# Designing a minibinder for leghemoglobin

The target is leghemoglobin from *Canavalia lineata*.

Target sequence: GAFSEKQESLVKSSWEAFKQNVPHHSAVFYTLILEKAPAAQNMFSFLSNGVDPNNPKLKAHAEKVFKMTVDSAVQLRAKGEVVLADPTLGSVHVQKGVLDPHFLVVKEALLKTFKEAVGDKWNDELGNAWEVAYDELAAAIKKAMGSA

Starting binder: MSKIQKKVLKLFSKRFSGYSPEHKEILMRKRRPAVLKAPYSDLYIIAFLLDIENMQGGDGRTEEDEKEAEEDLN

A model of the two together, with the target as the first chain:
Amino acid sequence: GAFSEKQESLVKSSWEAFKQNVPHHSAVFYTLILEKAPAAQNMFSFLSNGVDPNNPKLKAHAEKVFKMTVDSAVQLRAKGEVVLADPTLGSVHVQKGVLDPHFLVVKEALLKTFKEAVGDKWNDELGNAWEVAYDELAAAIKKAMGSA
Amino acid sequence: MSKIQKKVLKLFSKRFSGYSPEHKEILMRKRRPAVLKAPYSDLYIIAFLLDIENMQGGDGRTEEDEKEAEEDLN
């Protein structure tokens, strides 16, 4: 793997920035998601009354999503690849190729949230590190789909 | 039903597999018509969010979903 120690450190620092205001950053993320996928509001109980920063399940769900991309950076550095904790999750697909567009929607929401959380310390190098980590996570999910 | 609609319902059924059959049916009852009405672009994002939840392990039960199921019983 070409994922550098500096790239891992940058991704980890963005996670530390996210953690300084989890309620706010979680709400930003799900607000962006609901702008692109309004139907989700009625399907997830933690979203059904709107995006409430103080909802503990909203915060827990956001932490899981964000932590996965941070863990991908750690795995890329340590192993050169991303390995899914549950190999069965990638087996649930609708159509080959269709997942790429929604991975991009989720990618943009995550990056915008981290960019806001990091603030003035955001730069292109940090952004590129996040994109590599997320893209490798998405590739690992696609690979698990292909083997199922 | 379309492929994406069927897949999302299967993901919700898996998500709720830790509940009794009665509670699971209550939770699924709301989601079936919502999935049938939703635009396909929304359903792909919903599937991603469910994939993320299912990657965490455990039985998938949450206090909010349990409350939802119990309120319909009462």
């Amino acid at each position: 793997g070409a994922f550098s120690e500096k790239q891992e450190s940058l991704v980890k620092s963005s996670w530390e920035a996210f953690k300084q205001n989890v309620p706010h950053h979680s709400a930003v993320f799900y607000t962006l998601i609901l702008e692109k996928a309004p139907a989700a509001q009625n399907m997830f109980s933690f979203l059904s009354n709107g995006v409430d920063p103080n909802n503990p399940k909203l915060k827990a769900h956001a932490e899981k999503v964000f932590k996965m991309t941070v863990d991908s950076a750690v795995q890329l550095r340590a192993k050169g690849e991303v390995v899914l904790a549950d190999p069965t999750l990638g087996s649930v697909h609708v159509q080959k190729g269709v997942l790429d567009p929604h991975f991009l929607v989720v990618k943009e929401a995550l990056l915008k949230t981290f960019k806001e959380a990091v603030g003035d310390k955001w730069n292109d190098e940090l952004g590129n590190a996040w994109e590599v980590a997320y893209d490798e996570l998405a590739a690992a999910i696609k690979k698990a789909m292909g083997s199922a | 039903m379309s492929k994406i609609q069927k897949k999302v319902l299967k993901l919700f059924s898996k998500r709720f597999s830790g509940y009794s059959p009665e509670h699971k049916e209550i939770l699924m009852r709301k989601r079936r018509p919502a999935v049938l009405k939703a635009p396909y672009s929304d359903l792909y994002i919903i599937a991603f969010l469910l994939d993320i939840e299912n990657m965490q392990g455990g039985d998938g039960r949450t206090e909010e979903d349990e409350k939802e199921a119990e309120e319909d019983l009462n």

However plausible, the structures and binding outcomes here are computed predictions, not measurements.

## Design 1

Suppose the starting binder, our first template, carries A34L and N54I. Is it predicted to bind more poorly?

Result: No, better. Leu34 keeps alanine's contact with target Met43 and also reaches Asn42, while Ile54 has no stable partner. The longer side chain at 34 may explain the gain, though neither replacement is tested alone. This design becomes the template.

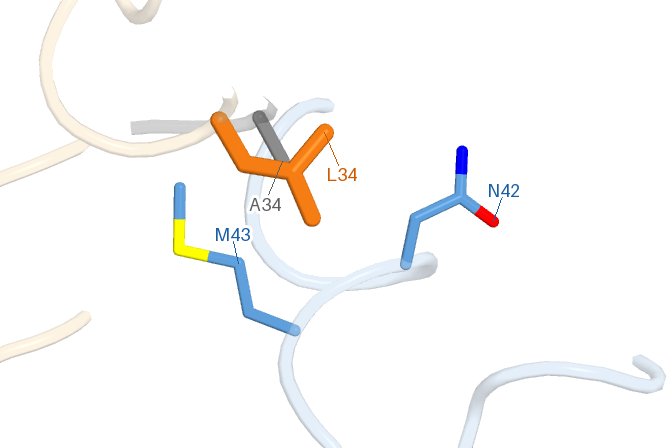
A34L, with the old side chain gray, the new one orange, and target Asn42 and Met43 blue. Here and below, any dashes link polar atoms that lie close in one sampled model; the discussion ignores those that don't recur across predictions.

## Design 2

With K7W and L49N, how does the binder fare against the template?

Result: Likely far worse, with no reliable bound structure. In the template, Lys7 hydrogen-bonds to the backbone of target Met145, and Leu49 lies against target Phe44 and His61. Polar asparagine may suit that aromatic patch poorly.

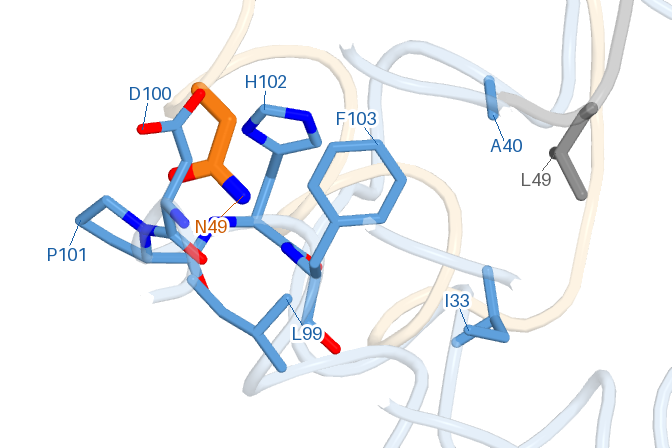
L49N, overlaid on the template's pose, with target Ile33, Ala40, His102 and Phe103.

## Design 3

What do V35L and F48L do to predicted binding?

Result: They weaken it. Leu35 still meets target Met43. Leu48 keeps target Phe103 and Val106 but trades Val65 for His102, and binder Leu49 and Ile52 lose target His61. The aromatic ring may help seat the binder's third helix.

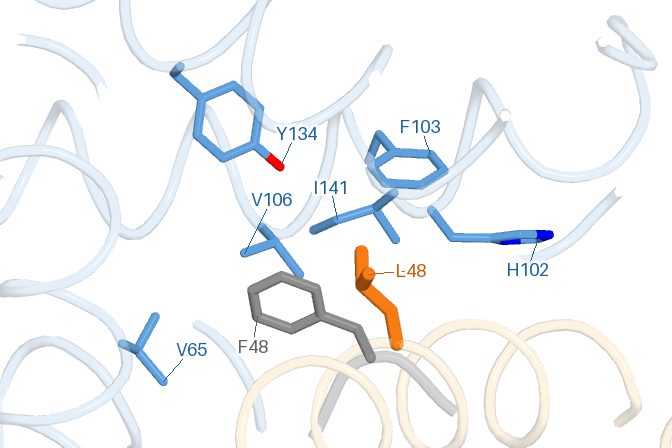
F48L among target Val65, His102, Phe103 and Val106.

## Design 4

What do F12N, R31Y, L34S and L50M do to expected affinity?

Result: They lower it sharply, and no dependable complex emerges. Template Phe12, Arg31 and Leu34 all engage target Met43, while Leu50 meets target Phe44. Small polar residues at 12 and 34 plausibly strip away the methionine's hydrophobic cover.

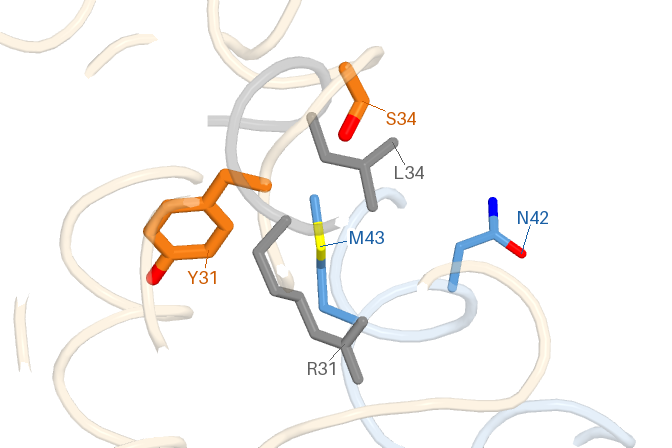
R31Y and L34S beside target Asn42 and Met43.

## Design 5

Is the design with K14Y, D42T, I52Y and E53H a gain or a loss for binding?

Result: A large predicted loss. Thr42 lacks aspartate's hydrogen bond to the backbone of target Ala39, and His53 gives up a salt bridge to target Lys57. Tyr52 reaches target Leu137 but leaves His61 and Lys64, and its bulk may be why the binder shifts. Position 14 still lacks a stable partner.

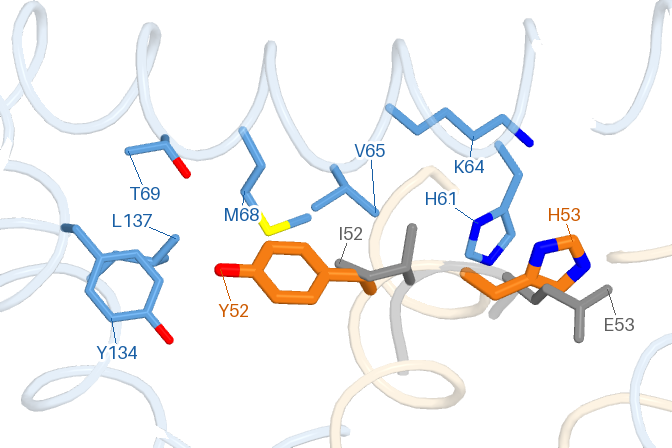
I52Y and E53H with target His61, Lys64, Met68 and Leu137.

## Design 6

Suppose F12P and L34M are present. Is the binder expected to bind more poorly?

Result: Yes, much more poorly. Both positions lose target Met43, binder Arg31 loses its hydrogen bond to that residue, and the binder moves. Proline may also distort the first helix.

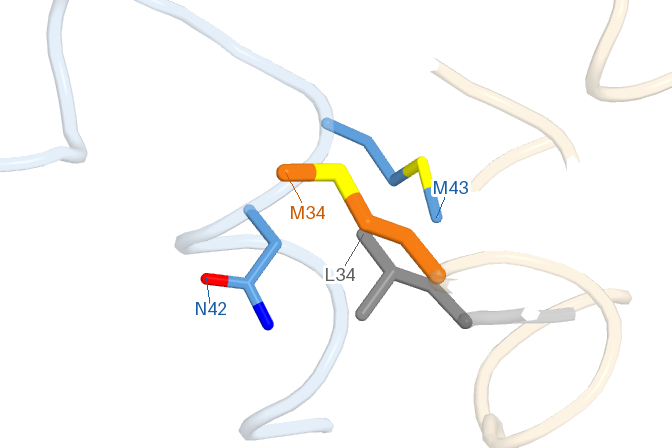
L34M beside target Asn42 and Met43.

## Design 7

How does a binder carrying I46Y and D65S compare with the template?

Result: Likely worse. Tyr46 keeps target Ala40, Met43 and Phe44, but both it and binder Asp42 lose target Ala39, suggesting that the ring fits awkwardly. Ser65 drops the hydrogen bond to target Ser45, although binder Glu68 supplies another.

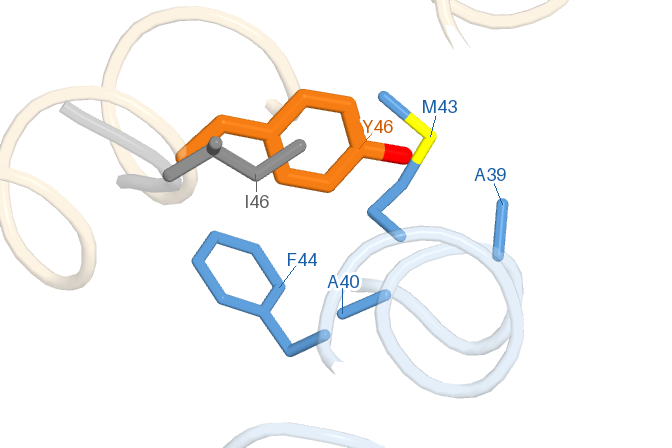
I46Y with target Ala39, Ala40, Met43 and Phe44.

## Design 8

What do Y44Q, I46V, I52V and M55E do to modelled binding?

Result: Nothing notable, so the template stays. The valines keep most of the isoleucines' contacts, and Gln44 still meets target His102. Glu55 leaves target Met68 and sits near the like charge of Asp86. A new hydrogen bond from binder Lys14 to target Thr88 may offset that cost.

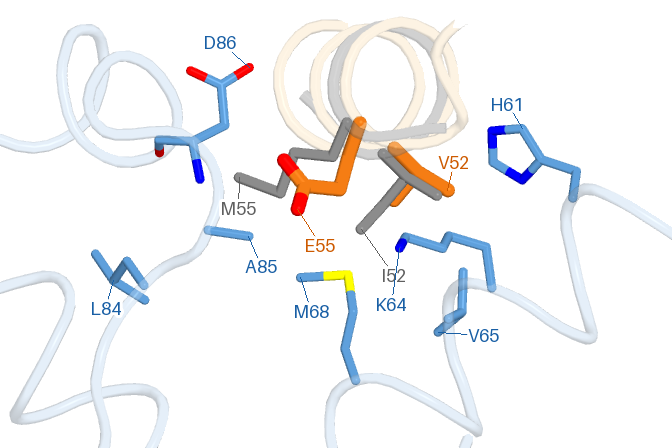
I52V and M55E with target His61, Lys64, Met68 and Asp86.

## Design 9

What do K10I, R15Q, L34V and D65N do to predicted affinity?

Result: They lower it greatly, leaving the binder's placement uncertain. Template Leu34 covers target Asn42 and Met43, and Asp65 hydrogen-bonds to target Ser45, so both sites may suffer. Yet Lys10 has no stable partner, and replacing Arg15 removes a like charge near target Lys57. These contacts do not explain so large a drop.

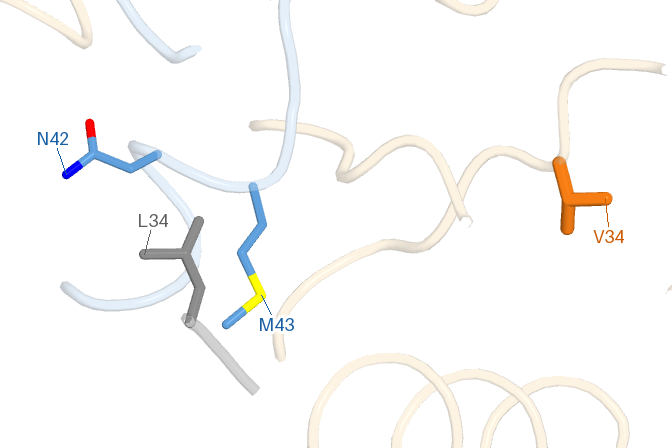
L34V, overlaid on the template's pose, with target Asn42 and Met43.

## Design 10

Do I45F, I46F, F48I and E53Q amount to a gain or a loss?

Result: A heavy predicted loss, without a trustworthy bound structure. Template Ile45, Ile46 and Phe48 fit against nonpolar target residues including Val105, Met43 and Phe103, respectively. The replacements there remain hydrophobic, so shape may be the problem. Neutral Gln53 also cannot keep the salt bridge to target Lys57.

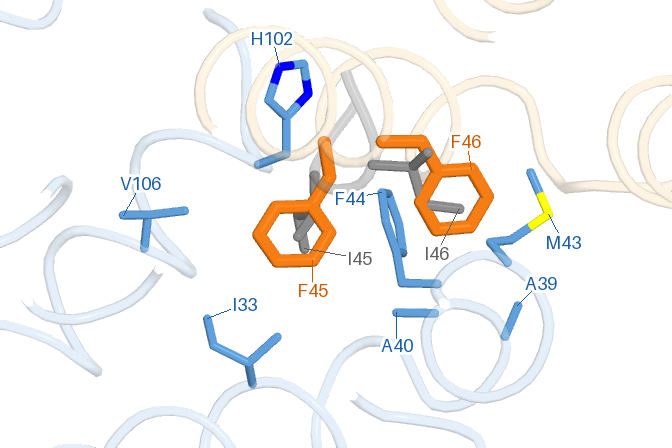
I46F and I45F with target Ile33, Met43, Phe44 and His102.

## Design 11

Suppose the binder has K10E, D51S, I52T and D65E. Is its predicted binding poorer?

Result: No, better. Thr52 hydrogen-bonds to target His61 while keeping isoleucine's contacts with Val65 and Met68, so its hydroxyl and methyl groups seem to suit this partly polar site. Ser51 only grazes target Ile141 and Met145, Glu65 touches target Ser45 without the former hydrogen bond, and Glu10 has no stable partner. No replacement can be credited alone, and all four pass into the new template.

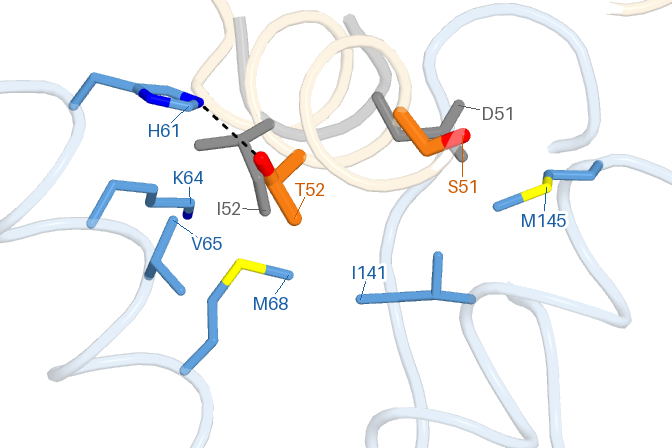
I52T and D51S with target His61, Val65, Met68, Ile141 and Met145.

## Design 12

With K7E and Y44Q, how does the binder fare against the new template?

Result: Likely worse. Glu7 cannot donate lysine's hydrogen bond to the backbone of target Met145, and Gln44 keeps target Phe103 but loses His102. The binder shifts, taking its Phe48 off target Ala138 and Ile141. Since Y44Q is tolerated in design 8, K7E is the likelier cause.

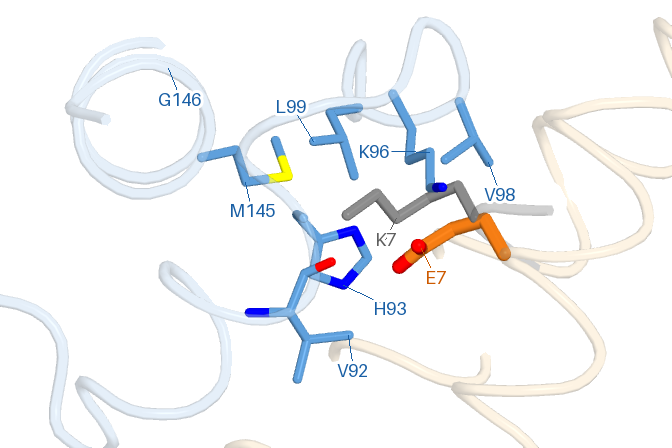
K7E with target Val92, His93, Lys96 and Met145.

## Design 13

What do V35Y, I46W, L50M and Q56E do to computed binding?

Result: They weaken it severely, and the binder finds no convincing position. Template Val35, Ile46 and Leu50 enclose target Met43 and Phe44, where larger rings probably lack room. Gln56, also replaced, lies against target His61 and Lys64.

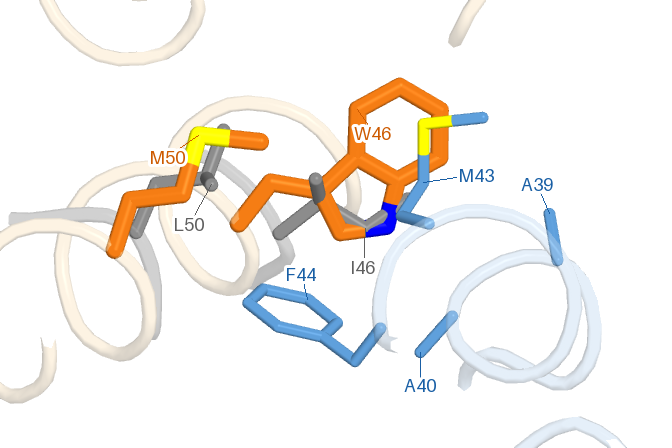
I46W and L50M with target Ala39, Ala40, Met43 and Phe44.

## Design 14

What do K7W, R31Y, I45F and F48M do to expected affinity?

Result: They lower it steeply. Trp7 and Tyr31 still touch target Met145 and Met43, respectively, but lose the hydrogen bonds to their backbones. As the binder shifts, Phe45 leaves target Ile33 and Val106, and Met48 misses target Tyr134, Ala138 and Ile141. New polar contacts elsewhere apparently fail to compensate.

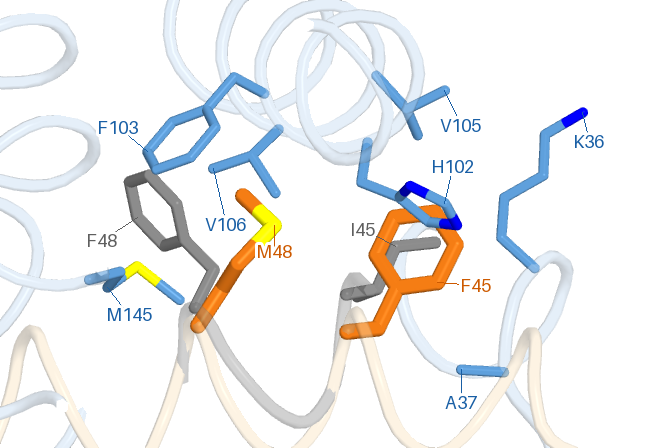
I45F and F48M with target Lys36, His102, Phe103 and Val106.

## Design 15

Is the combination of K3R, K7R, L43S and F48Y a gain or a loss?

Result: A large predicted loss. Tyr48 keeps phenylalanine's partners, Arg7 still bonds to target Met145, Arg3 loosens from target Ala148, and Ser43 loses a faint touch on target Met43. These modest changes explain little, but binder Leu49 and Thr52 also lose their hydrogen bonds to target His61. Tyrosine's hydroxyl, in a largely nonpolar pocket, may disturb the third helix.

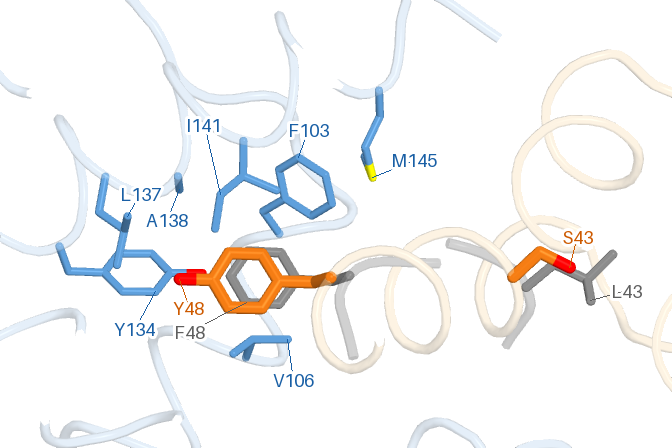
F48Y and L43S with target Phe103, Val106, Tyr134 and Ile141.

## Design 16

Suppose K7I and E64Y are present. Is the binder predicted to be poorer?

Result: Yes, poorer. Ile7 meets target Val94 instead of hydrogen-bonding to Met145, and Tyr64 rests against target Ser45 instead of forming a salt bridge with Lys57. Losing either charged anchor could account for the decline.

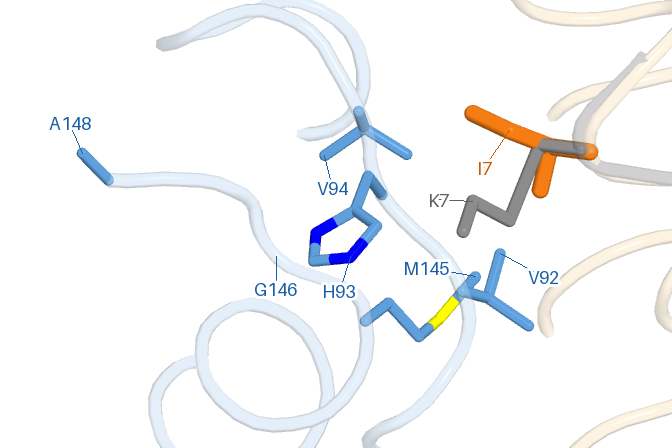
K7I with target Val94, Met145 and Ala148.

## Design 17

How does a binder carrying R31Y, L34F, D42T and A47L compare with the template?

Result: Likely far worse. Tyr31 and Thr42 lose hydrogen bonds to the target backbone at Met43 and Ala39. Phe34 trades target Asn42 for Ala39, and Leu47 leaves target Met145, only brushing Phe103. Added bulk and missing bonds may together explain why the binder settles differently.

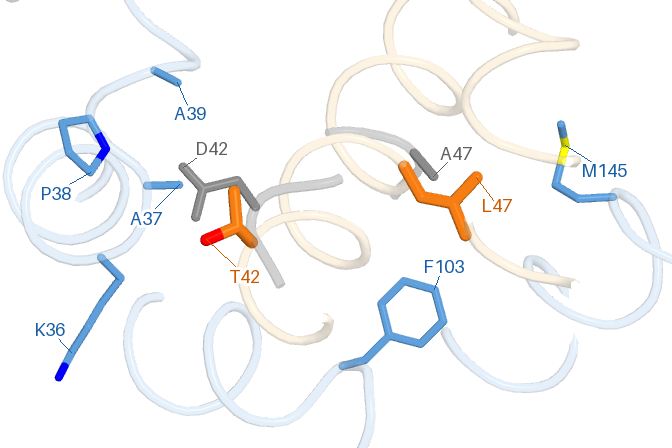
D42T and A47L with target Ala37, Ala39, Phe103 and Met145.

## Design 18

What do D42L, F48W, L50W and E64Y do to predicted binding?

Result: They weaken it drastically, and no reliable complex forms. The binder gives up the carboxylates that engage target Ala39 and Lys57. Tryptophan may also be too large for the pocket holding binder Phe48, or for Leu50's place against target Phe44.

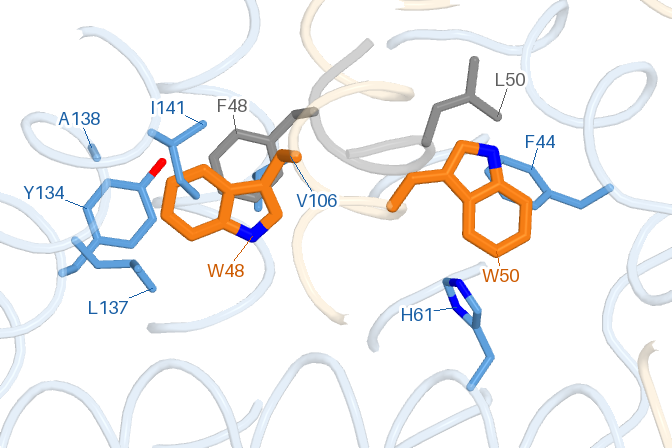
F48W and L50W with target Phe44, His61, Val106 and Tyr134.

## What the target wants

Design 11 is the best overall and is predicted to bind far better than the start. It carries K10E, A34L, D51S, I52T, N54I and D65E.

Final binder: MSKIQKKVLELFSKRFSGYSPEHKEILMRKRRPLVLKAPYSDLYIIAFLLSTEIMQGGDGRTEEEEKEAEEDLN

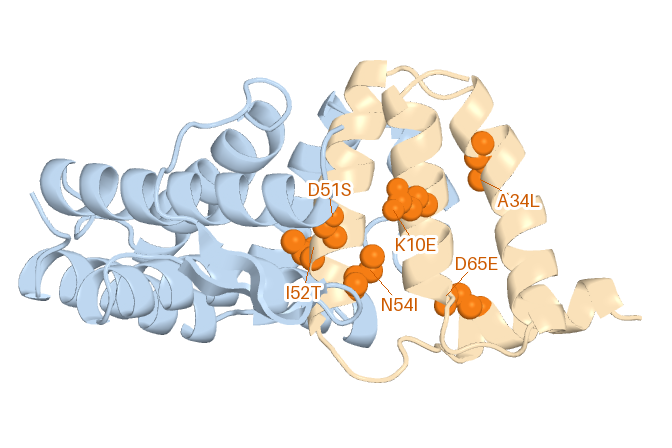
The final complex, with the target pale blue, the binder pale orange, and side chains that differ from the start as orange spheres.

Because replacements always come in groups, preferences at single positions are inferences. The predictions favor a closely fitted hydrophobic face on the binder's third helix. Phe48 fills the pocket lined by target Phe103, Val106, Tyr134, Ala138 and Ile141, with Ile45 alongside. Binder Ile46, Leu49 and Leu50 cover target Phe44, while binder Phe12, Leu34 and Val35 surround target Met43. Valine appears tolerable at 46. Position 52 suits a compact side chain, with threonine adding a hydrogen bond to target His61.

Around this core, the predictions favor charged anchors: binder Lys7, Arg31 and Asp42 for the target backbone at Met145, Met43 and Ala39, and binder Glu64 for target Lys57. They disfavor removing those anchors, replacing Phe48, placing aromatic rings at 45, 46 or 52, and putting proline at 12 or small polar residues at 12, 34 or 49.